# Designing a minibinder for a flavodoxin-like domain

The target is a flavodoxin-like domain-containing protein from Alteromonadaceae, possibly one domain of a longer chain. Its site combines a helical stretch, where hydrophobic side chains sit among acidic ones, with several neighboring loops.

Target sequence: MSKVGIFVGSVYGNAQHVAEQVQELLNGKQVVSEIYDDPSVDDFKRSDGYIFISSTTGQGDIPPNLEFFVSDLKDMFPLMDQKPFAVIGLGDSSYCDSYCGAGEQLHELLLELQGKPVADMLKIDACETLEPEKEALAYIEPIADEFA

Starting minibinder, 89 residues: GPSPAAKEALEKLREAEKKAPPEDRPYYENLQKFAVAFDAALQKQPDGNFSPEDYEAMMEPLRATRELGKRDPEIRKSFKEMYKEIARQ

The predicted pose of the binder on its target:
Amino acid sequence: MSKVGIFVGSVYGNAQHVAEQVQELLNGKQVVSEIYDDPSVDDFKRSDGYIFISSTTGQGDIPPNLEFFVSDLKDMFPLMDQKPFAVIGLGDSSYCDSYCGAGEQLHELLLELQGKPVADMLKIDACETLEPEKEALAYIEPIADEFA
Amino acid sequence: GPSPAAKEALEKLREAEKKAPPEDRPYYENLQKFAVAFDAALQKQPDGNFSPEDYEAMMEPLRATRELGKRDPEIRKSFKEMYKEIARQ
Repeated sequence: MSKVGIFVGSVYGNAQHVAEQVQELLNGKQVVSEIYDDPSVDDFKRSDGYIFISSTTGQGDIPPNLEFFVSDLKDMFPLMDQKPFAVIGLGDSSYCDSYCGAGEQLHELLLELQGKPVADMLKIDACETLEPEKEALAYIEPIADEFA
Repeated sequence: GPSPAAKEALEKLREAEKKAPPEDRPYYENLQKFAVAFDAALQKQPDGNFSPEDYEAMMEPLRATRELGKRDPEIRKSFKEMYKEIARQ
């Protein structure tokens, strides 16, 4: 049975809520998923599809909970063999133009690992919405079958 | 002042630093700086929606740890334990 890994990058809480709503949507479509907020490379290798949901502020840094995981992905370079992926970036454009830099770095890494992007990366801007989970659900719903 | 969770996490980091080879001590010093900044930010914004300034104060020492280039399992374990301890409080 295939399983989608939902990989969450945030300091505390803000991407986790979006991930939980995405998982609820996938459950309603009978797509099995697991949320990882402290992932290992083994978690990554066991996944059959990938949804990354990551926040960023400041200089576009990868969130601290993913620091060593991303480093390990770059070192071990586990190829995805065209497994499907999508990336949702959370940010606030009022701080700088690179407000989804963590999401952009993750998307580039997954391309280097030979994943199949099933959609363009979603950029959710806190300046433009109070309900980021609704944008994430609208993005995932039409592509959920790519992860089945 | 530091929360009880942060005091405990800092004590463990200082003990790990004391046992570490001298070349590894800068990693532990940067983790201690991260822990202080992370705890302070959580006291101001318990929901984790940190200001850019508070987020930068956290990330500067973590970037400095990355620049040292070492991926020692003990350092990673210390980081994960500290992060979870402070985040749960």

All structures and binding effects here are computed estimates that only experiments could confirm. Each candidate edits the current lead, initially the starting binder, and is compared with it.

## The binder's loop and helical face

Pro46→Val leaves the modelled interaction about unchanged, and the starting binder stays. The loop proline only grazes target Tyr12, and valine finds no lasting partner. Binder Gln45 and Phe50 pick up Tyr12, while Phe50 leaves target Val11, apparently an even trade.

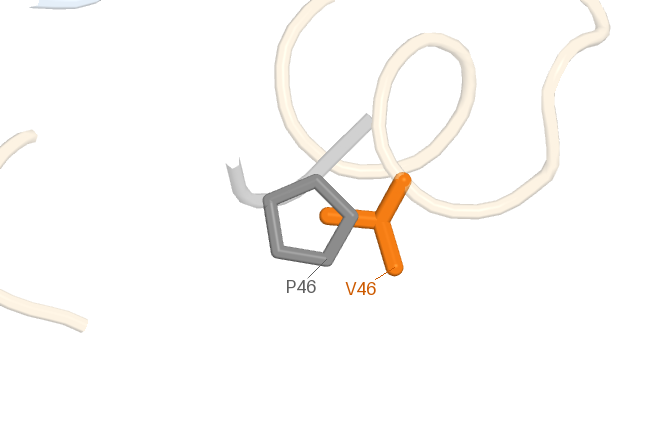
Pro46→Val, with no target residue near enough to draw; close-ups show old side chains in gray, new ones in orange and target residues in blue. Here and below, any dashes link polar atoms that lie close in one sampled model; the text goes by what most predictions agree on, which may be fewer bonds.

Pro46→Gly + Leu62→Trp + Arg66→Met + Arg76→Ser is predicted to bind more weakly. In the current lead, Leu62 rests on target Pro64, and the arginines pair with target Glu67 and Asp72. Losing positive charge against this acidic helix may hurt, but the candidate has no reliable pose to examine.

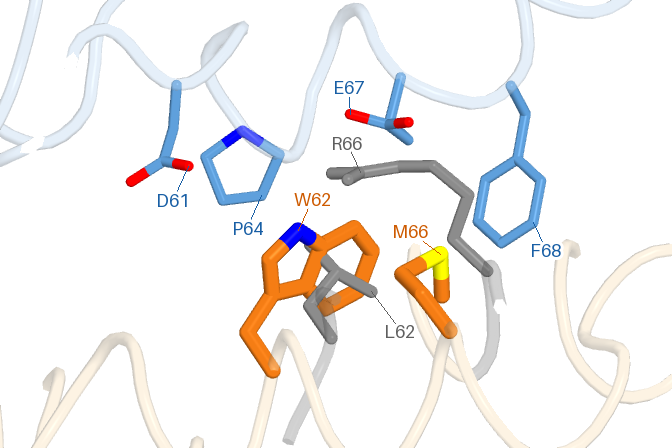
Leu62→Trp and Arg66→Met near target Asp61, Pro64, Glu67 and Phe68.

With Asn49→Asp + Tyr55→His + Arg66→Tyr + Phe79→Val, the modelled interaction gets much weaker. Tyr55 normally covers target Val11 and Thr57, and Phe79 covers target Pro64 and Phe68. Smaller replacements could loosen both patches, though the placement is too uncertain to blame any one edit.

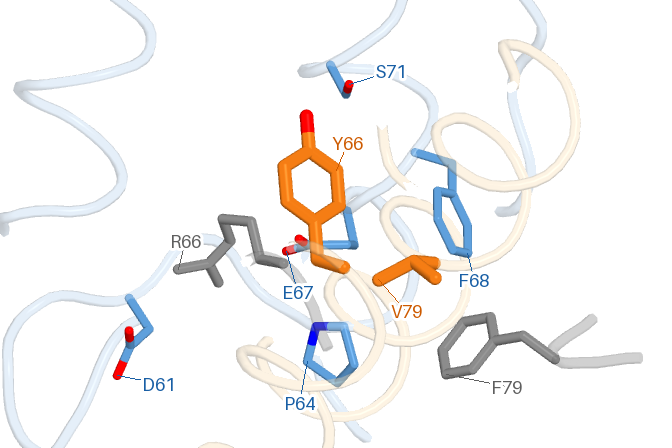
Arg66→Tyr and Phe79→Val, laid onto the earlier pose, near target Pro64, Glu67 and Phe68.

Arg76→Gln is computed to be roughly neutral and is not adopted. Glutamine gives up the packing on target Phe68 and the salt bridge to target Asp72. Binder Arg71 takes over that bridge, which may compensate.

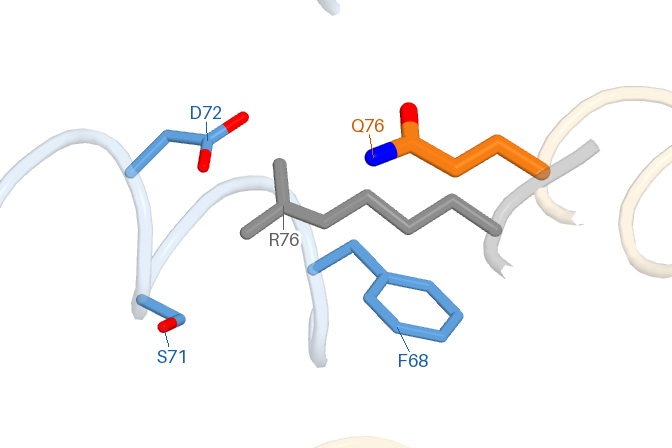
Arg76→Gln beside target Phe68, Ser71 and Asp72.

## Helix 3 and its neighbors

Thr65→Ser is predicted to bind far more tightly and becomes the current lead. Threonine has no steady target contact, and serine merely brushes target Phe68, but the binder shifts. In its loop, Asp47 now hydrogen-bonds to target Tyr95, and the backbones of Gly48 and Phe50 to target Thr57. These bonds plausibly outweigh some lost packing and the broken bridge from binder Arg63 to target Asp61. Why removing a methyl group moves the binder is unclear.

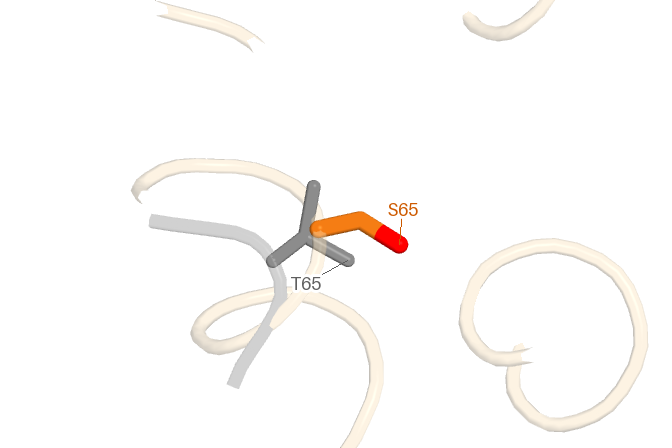
Thr65→Ser, with the old binder laid onto the new pose and no target residue near enough to draw.

Leu42→Ala + Met59→Val makes the modelled interaction much weaker. Methionine's long, flexible chain lies across target Pro64 and Glu67, whereas short, branched valine hardly reaches the surface. Alanine drops a faint contact with target Val11. The pose shifts, and binder Asp47 and Gly48 lose their hydrogen bonds.

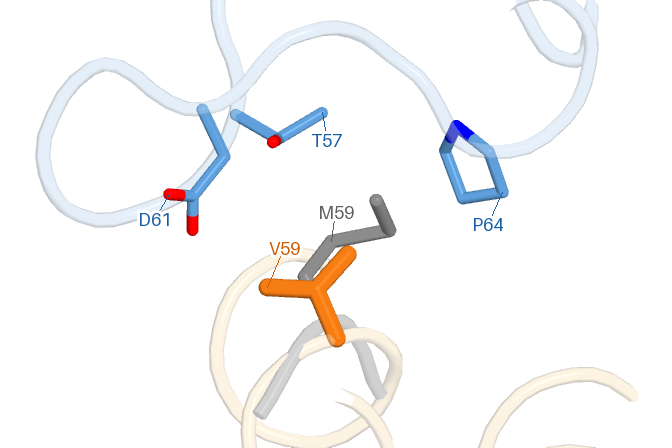
Met59→Val near target Thr57, Asp61 and Pro64, with the old binder laid onto the new pose.

Gly69→Ala is computed to be strongly unfavorable. Alanine adds packing on target Phe68 where glycine has none, while binder Lys84 loses its salt bridge to target Asp37. These small changes do not readily explain so large an effect.

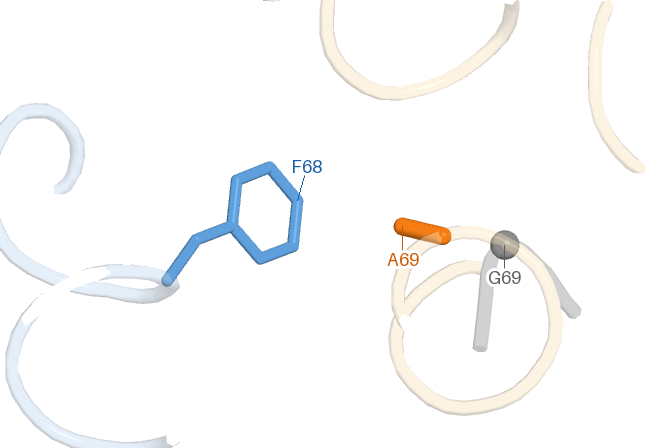
Gly69→Ala beside target Phe68, with the old binder laid onto the new pose.

For Phe34→Trp + Met58→Leu + Arg76→Trp + Lys80→Gly, predicted binding is far weaker. The original residues meet target Pro64, Phe68, Asp72 and Asp38. Added bulk and lost positive charge are both suspects, but no dependable pose emerges.

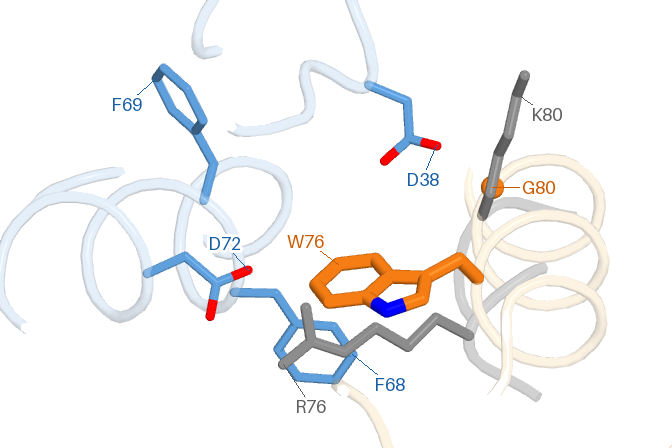
Arg76→Trp and Lys80→Gly, laid onto the earlier pose, near target Asp38, Phe68, Phe69 and Asp72.

## Around target Thr57 and Phe68

Tyr55→Phe weakens the modelled interaction sharply. Tyrosine packs against target Thr57, Gly58 and Asp61 and hydrogen-bonds to the backbone of target Ile62. Phenylalanine still packs, reaching target Pro64, but lacks the hydroxyl for that bond. The loop's bonds to target Thr57 and Tyr95 also vanish, suggesting that in this lead the hydroxyl helps position the loop.

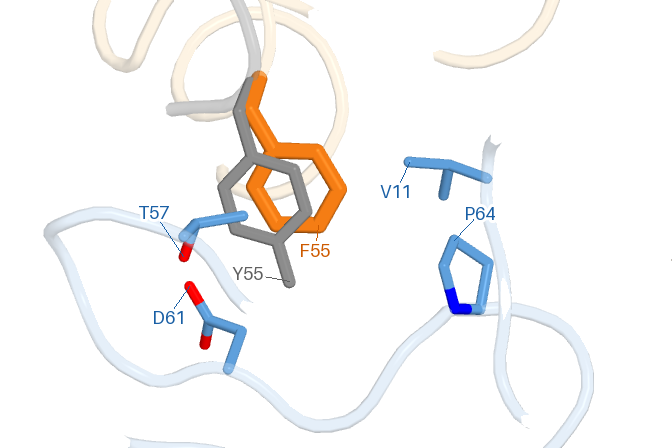
Tyr55→Phe among target Val11, Thr57, Asp61 and Pro64, with the old binder laid onto the new pose.

Ser51→Pro + Tyr55→Leu is also computed to be highly unfavorable. Leucine only skims the surface that the ring covers, and proline trades a light touch on target Gly58 for one on target Tyr95. The binder moves, losing the hydrogen bonds from its Asp47 and Gly48.

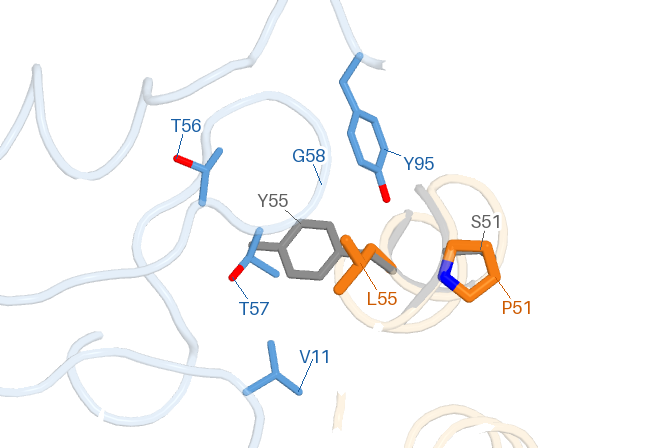
Tyr55→Leu and Ser51→Pro near target Val11, Thr57, Gly58 and Tyr95, with the old binder laid onto the new pose.

Tyr27→Phe + Arg76→Lys is predicted to bind much more weakly. Phe27 sits more fully on target Phe68 than tyrosine does, and lysine keeps arginine's contacts with target Phe68 and Asp72. The contacts leave this result unexplained.

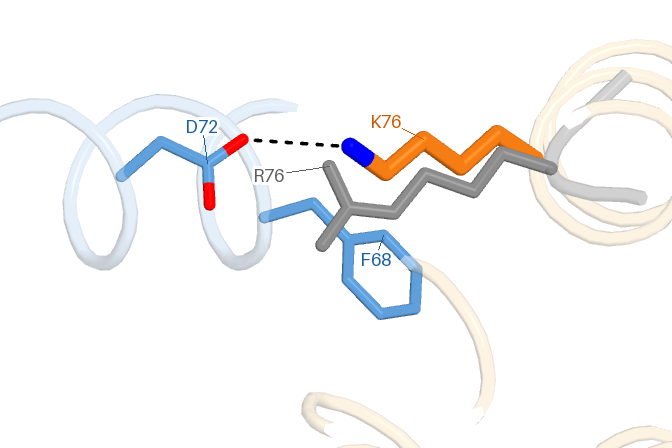
Arg76→Lys beside target Phe68 and Asp72.

After Phe50→Tyr, the modelled interaction is far weaker. Phe50 sets its ring on target Val11 while its backbone bonds to target Thr57 and Gly58. A hydroxyl may be hard to accommodate here, although the candidate cannot be placed with confidence.

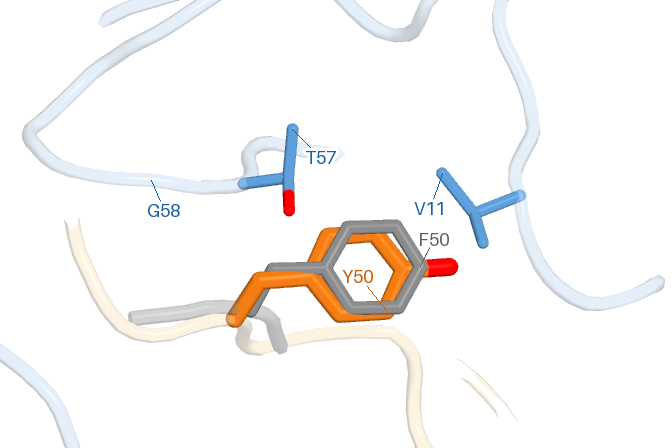
Phe50→Tyr, laid onto the earlier pose, near target Val11, Thr57 and Gly58.

Ala41→Gly + Tyr55→Phe + Gly69→Ala + Lys80→Arg is computed to be favorable, and all four edits enter the current lead. Arg80 adds a salt bridge to target Asp38, where lysine only packs. Phe55 spans target Thr57, Gly58, Asp61 and Pro64, this time with the loop's bonds intact. Ala69 meets target Phe68, and position 41 stays out of contact. Two of these edits are strongly unfavorable alone, so their effects evidently depend on context, and no single edit can take the credit.

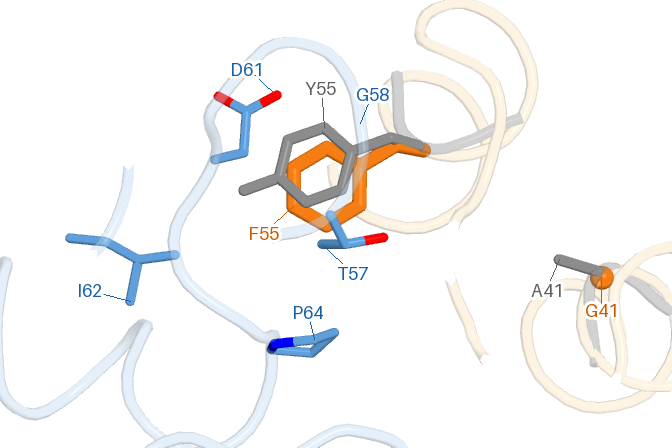
Tyr55→Phe and Ala41→Gly, with target Thr57, Gly58, Asp61, Ile62 and Pro64.

Met58→Tyr + Arg66→Thr is predicted to bind far more weakly. Tyrosine gains packing on target Pro64, but threonine, though still against target Phe68, loses arginine's hydrogen bond to target Ser71. Binder Gly48 and Phe50 also release target Thr57, so the extra packing seems to come at the loop's expense.

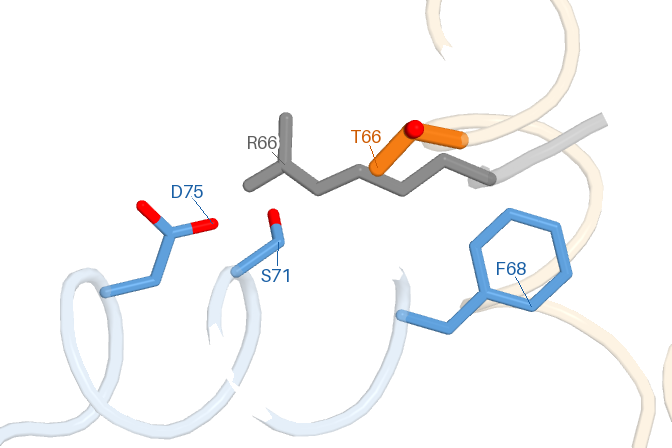
Arg66→Thr near target Phe68, Ser71 and Asp75.

## Helix 4 and the acidic edges

With Ile75→Phe + Glu85→Arg, the modelled interaction gets stronger, and the pair is carried forward. Phe75 lightly touches target Phe68, which isoleucine does not steadily reach. Neither residue at position 85 holds a target contact, but swapping negative for positive charge may suit this acidic target at a distance. The two contributions cannot be separated.

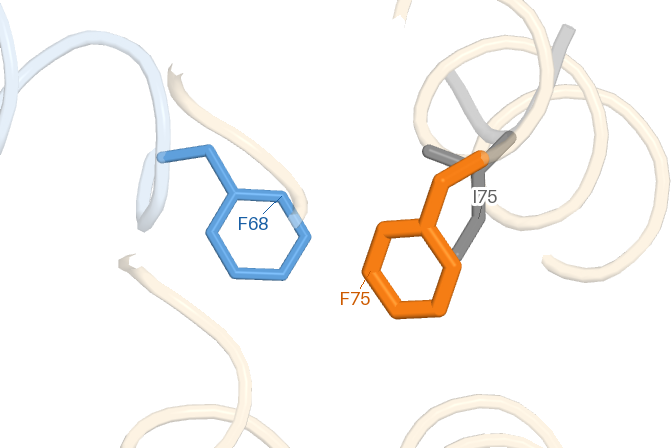
Ile75→Phe beside target Phe68.

Phe55→Met + Lys84→Asp is computed to be unfavorable. Methionine keeps most of the ring's contacts but misses target Pro64. Aspartate cannot replace lysine's salt bridge to target Asp37 and may repel that residue. Binder Arg63 also loses its bridge to target Glu67.

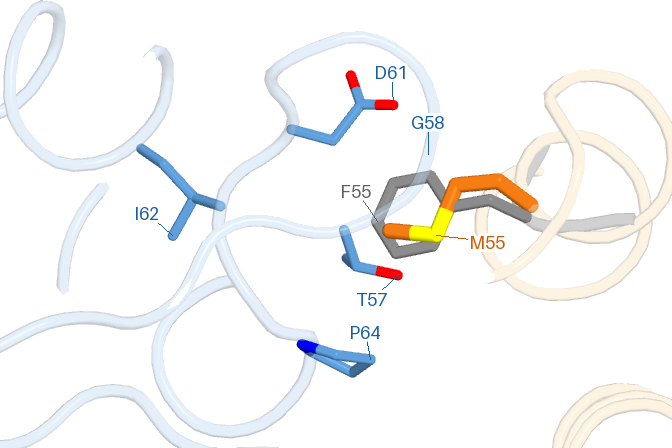
Phe55→Met among target Thr57, Gly58, Asp61, Ile62 and Pro64.

Asp47→Phe + Gly48→Val + Glu56→Asn + Arg80→His gives weaker predicted binding. The edits remove like-charge approaches to target Asp92 and Asp61, and valine packs on target Tyr95. However, the bonds from binder positions 47, 48 and 50 disappear, and histidine makes no salt bridge to target Asp38. Those losses probably outweigh the relief.

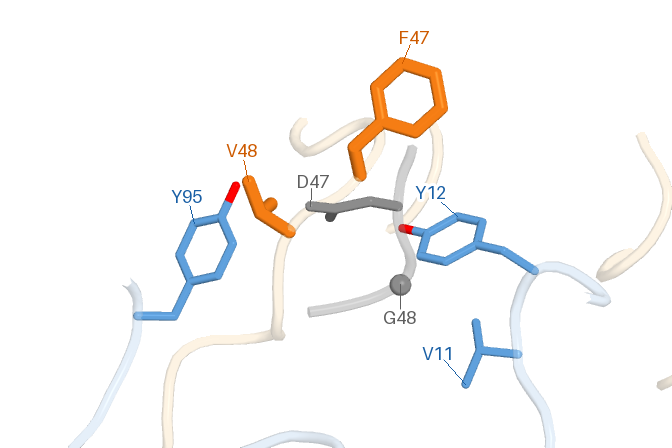
Asp47→Phe and Gly48→Val near target Val11, Tyr12 and Tyr95.

Arg66→Val + Arg80→Lys leaves the modelled interaction much weaker. Lysine preserves the bridge to target Asp38. Valine, however, makes only glancing contact where arginine bridges to target Glu67 and lies along target Phe68 and Ser71, so it is the likelier cause. The pose shifts, and binder Asp47 and Gly48 again lose their hydrogen bonds.

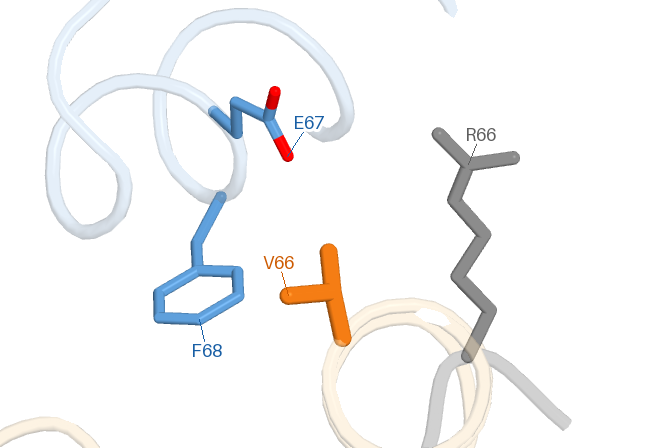
Arg66→Val beside target Glu67 and Phe68, with the old binder laid onto the new pose.

## What the target wants

The best design carries Ala41→Gly + Tyr55→Phe + Thr65→Ser + Gly69→Ala + Ile75→Phe + Lys80→Arg + Glu85→Arg. It has a confidently modelled interface and is predicted to bind far more tightly than the starting binder.

Final sequence: GPSPAAKEALEKLREAEKKAPPEDRPYYENLQKFAVAFDAGLQKQPDGNFSPEDFEAMMEPLRASRELAKRDPEFRKSFREMYKRIARQ

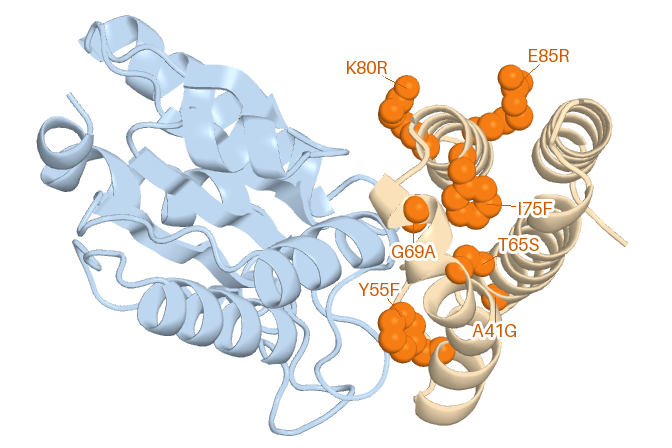
The final complex, with the target pale blue, the binder pale orange and side chains that differ from the start as orange spheres.

The predictions favor a binder loop that hydrogen-bonds to target Thr57, Gly58 and Tyr95, using Asp47, Gly48 and Phe50, with the Phe50 ring on target Val11. Serine at position 65 appears to allow this pose.

They also favor hydrophobic cover for target Pro64 and Phe68, supplied by binder Phe34, Met59, Leu62, Phe79 and Tyr83, together with an aromatic ring at position 55. Around this patch, long positive side chains suit the target's acids: binder Arg63 and Arg66 meet Glu67, Lys70 meets Asp75, Arg76 meets Asp72, Arg80 meets Asp38, and Lys84 meets Asp37.

The computed results argue against tyrosine at position 50 and against trading the loop's hydrogen bonds for extra packing. They also caution against shortening Met59, replacing Arg66 or making position 84 acidic, though these were tried only alongside other edits. Phe55 and Ala69 are favored only in the combination that introduces them, so even a conservative edit needs judging in its full sequence.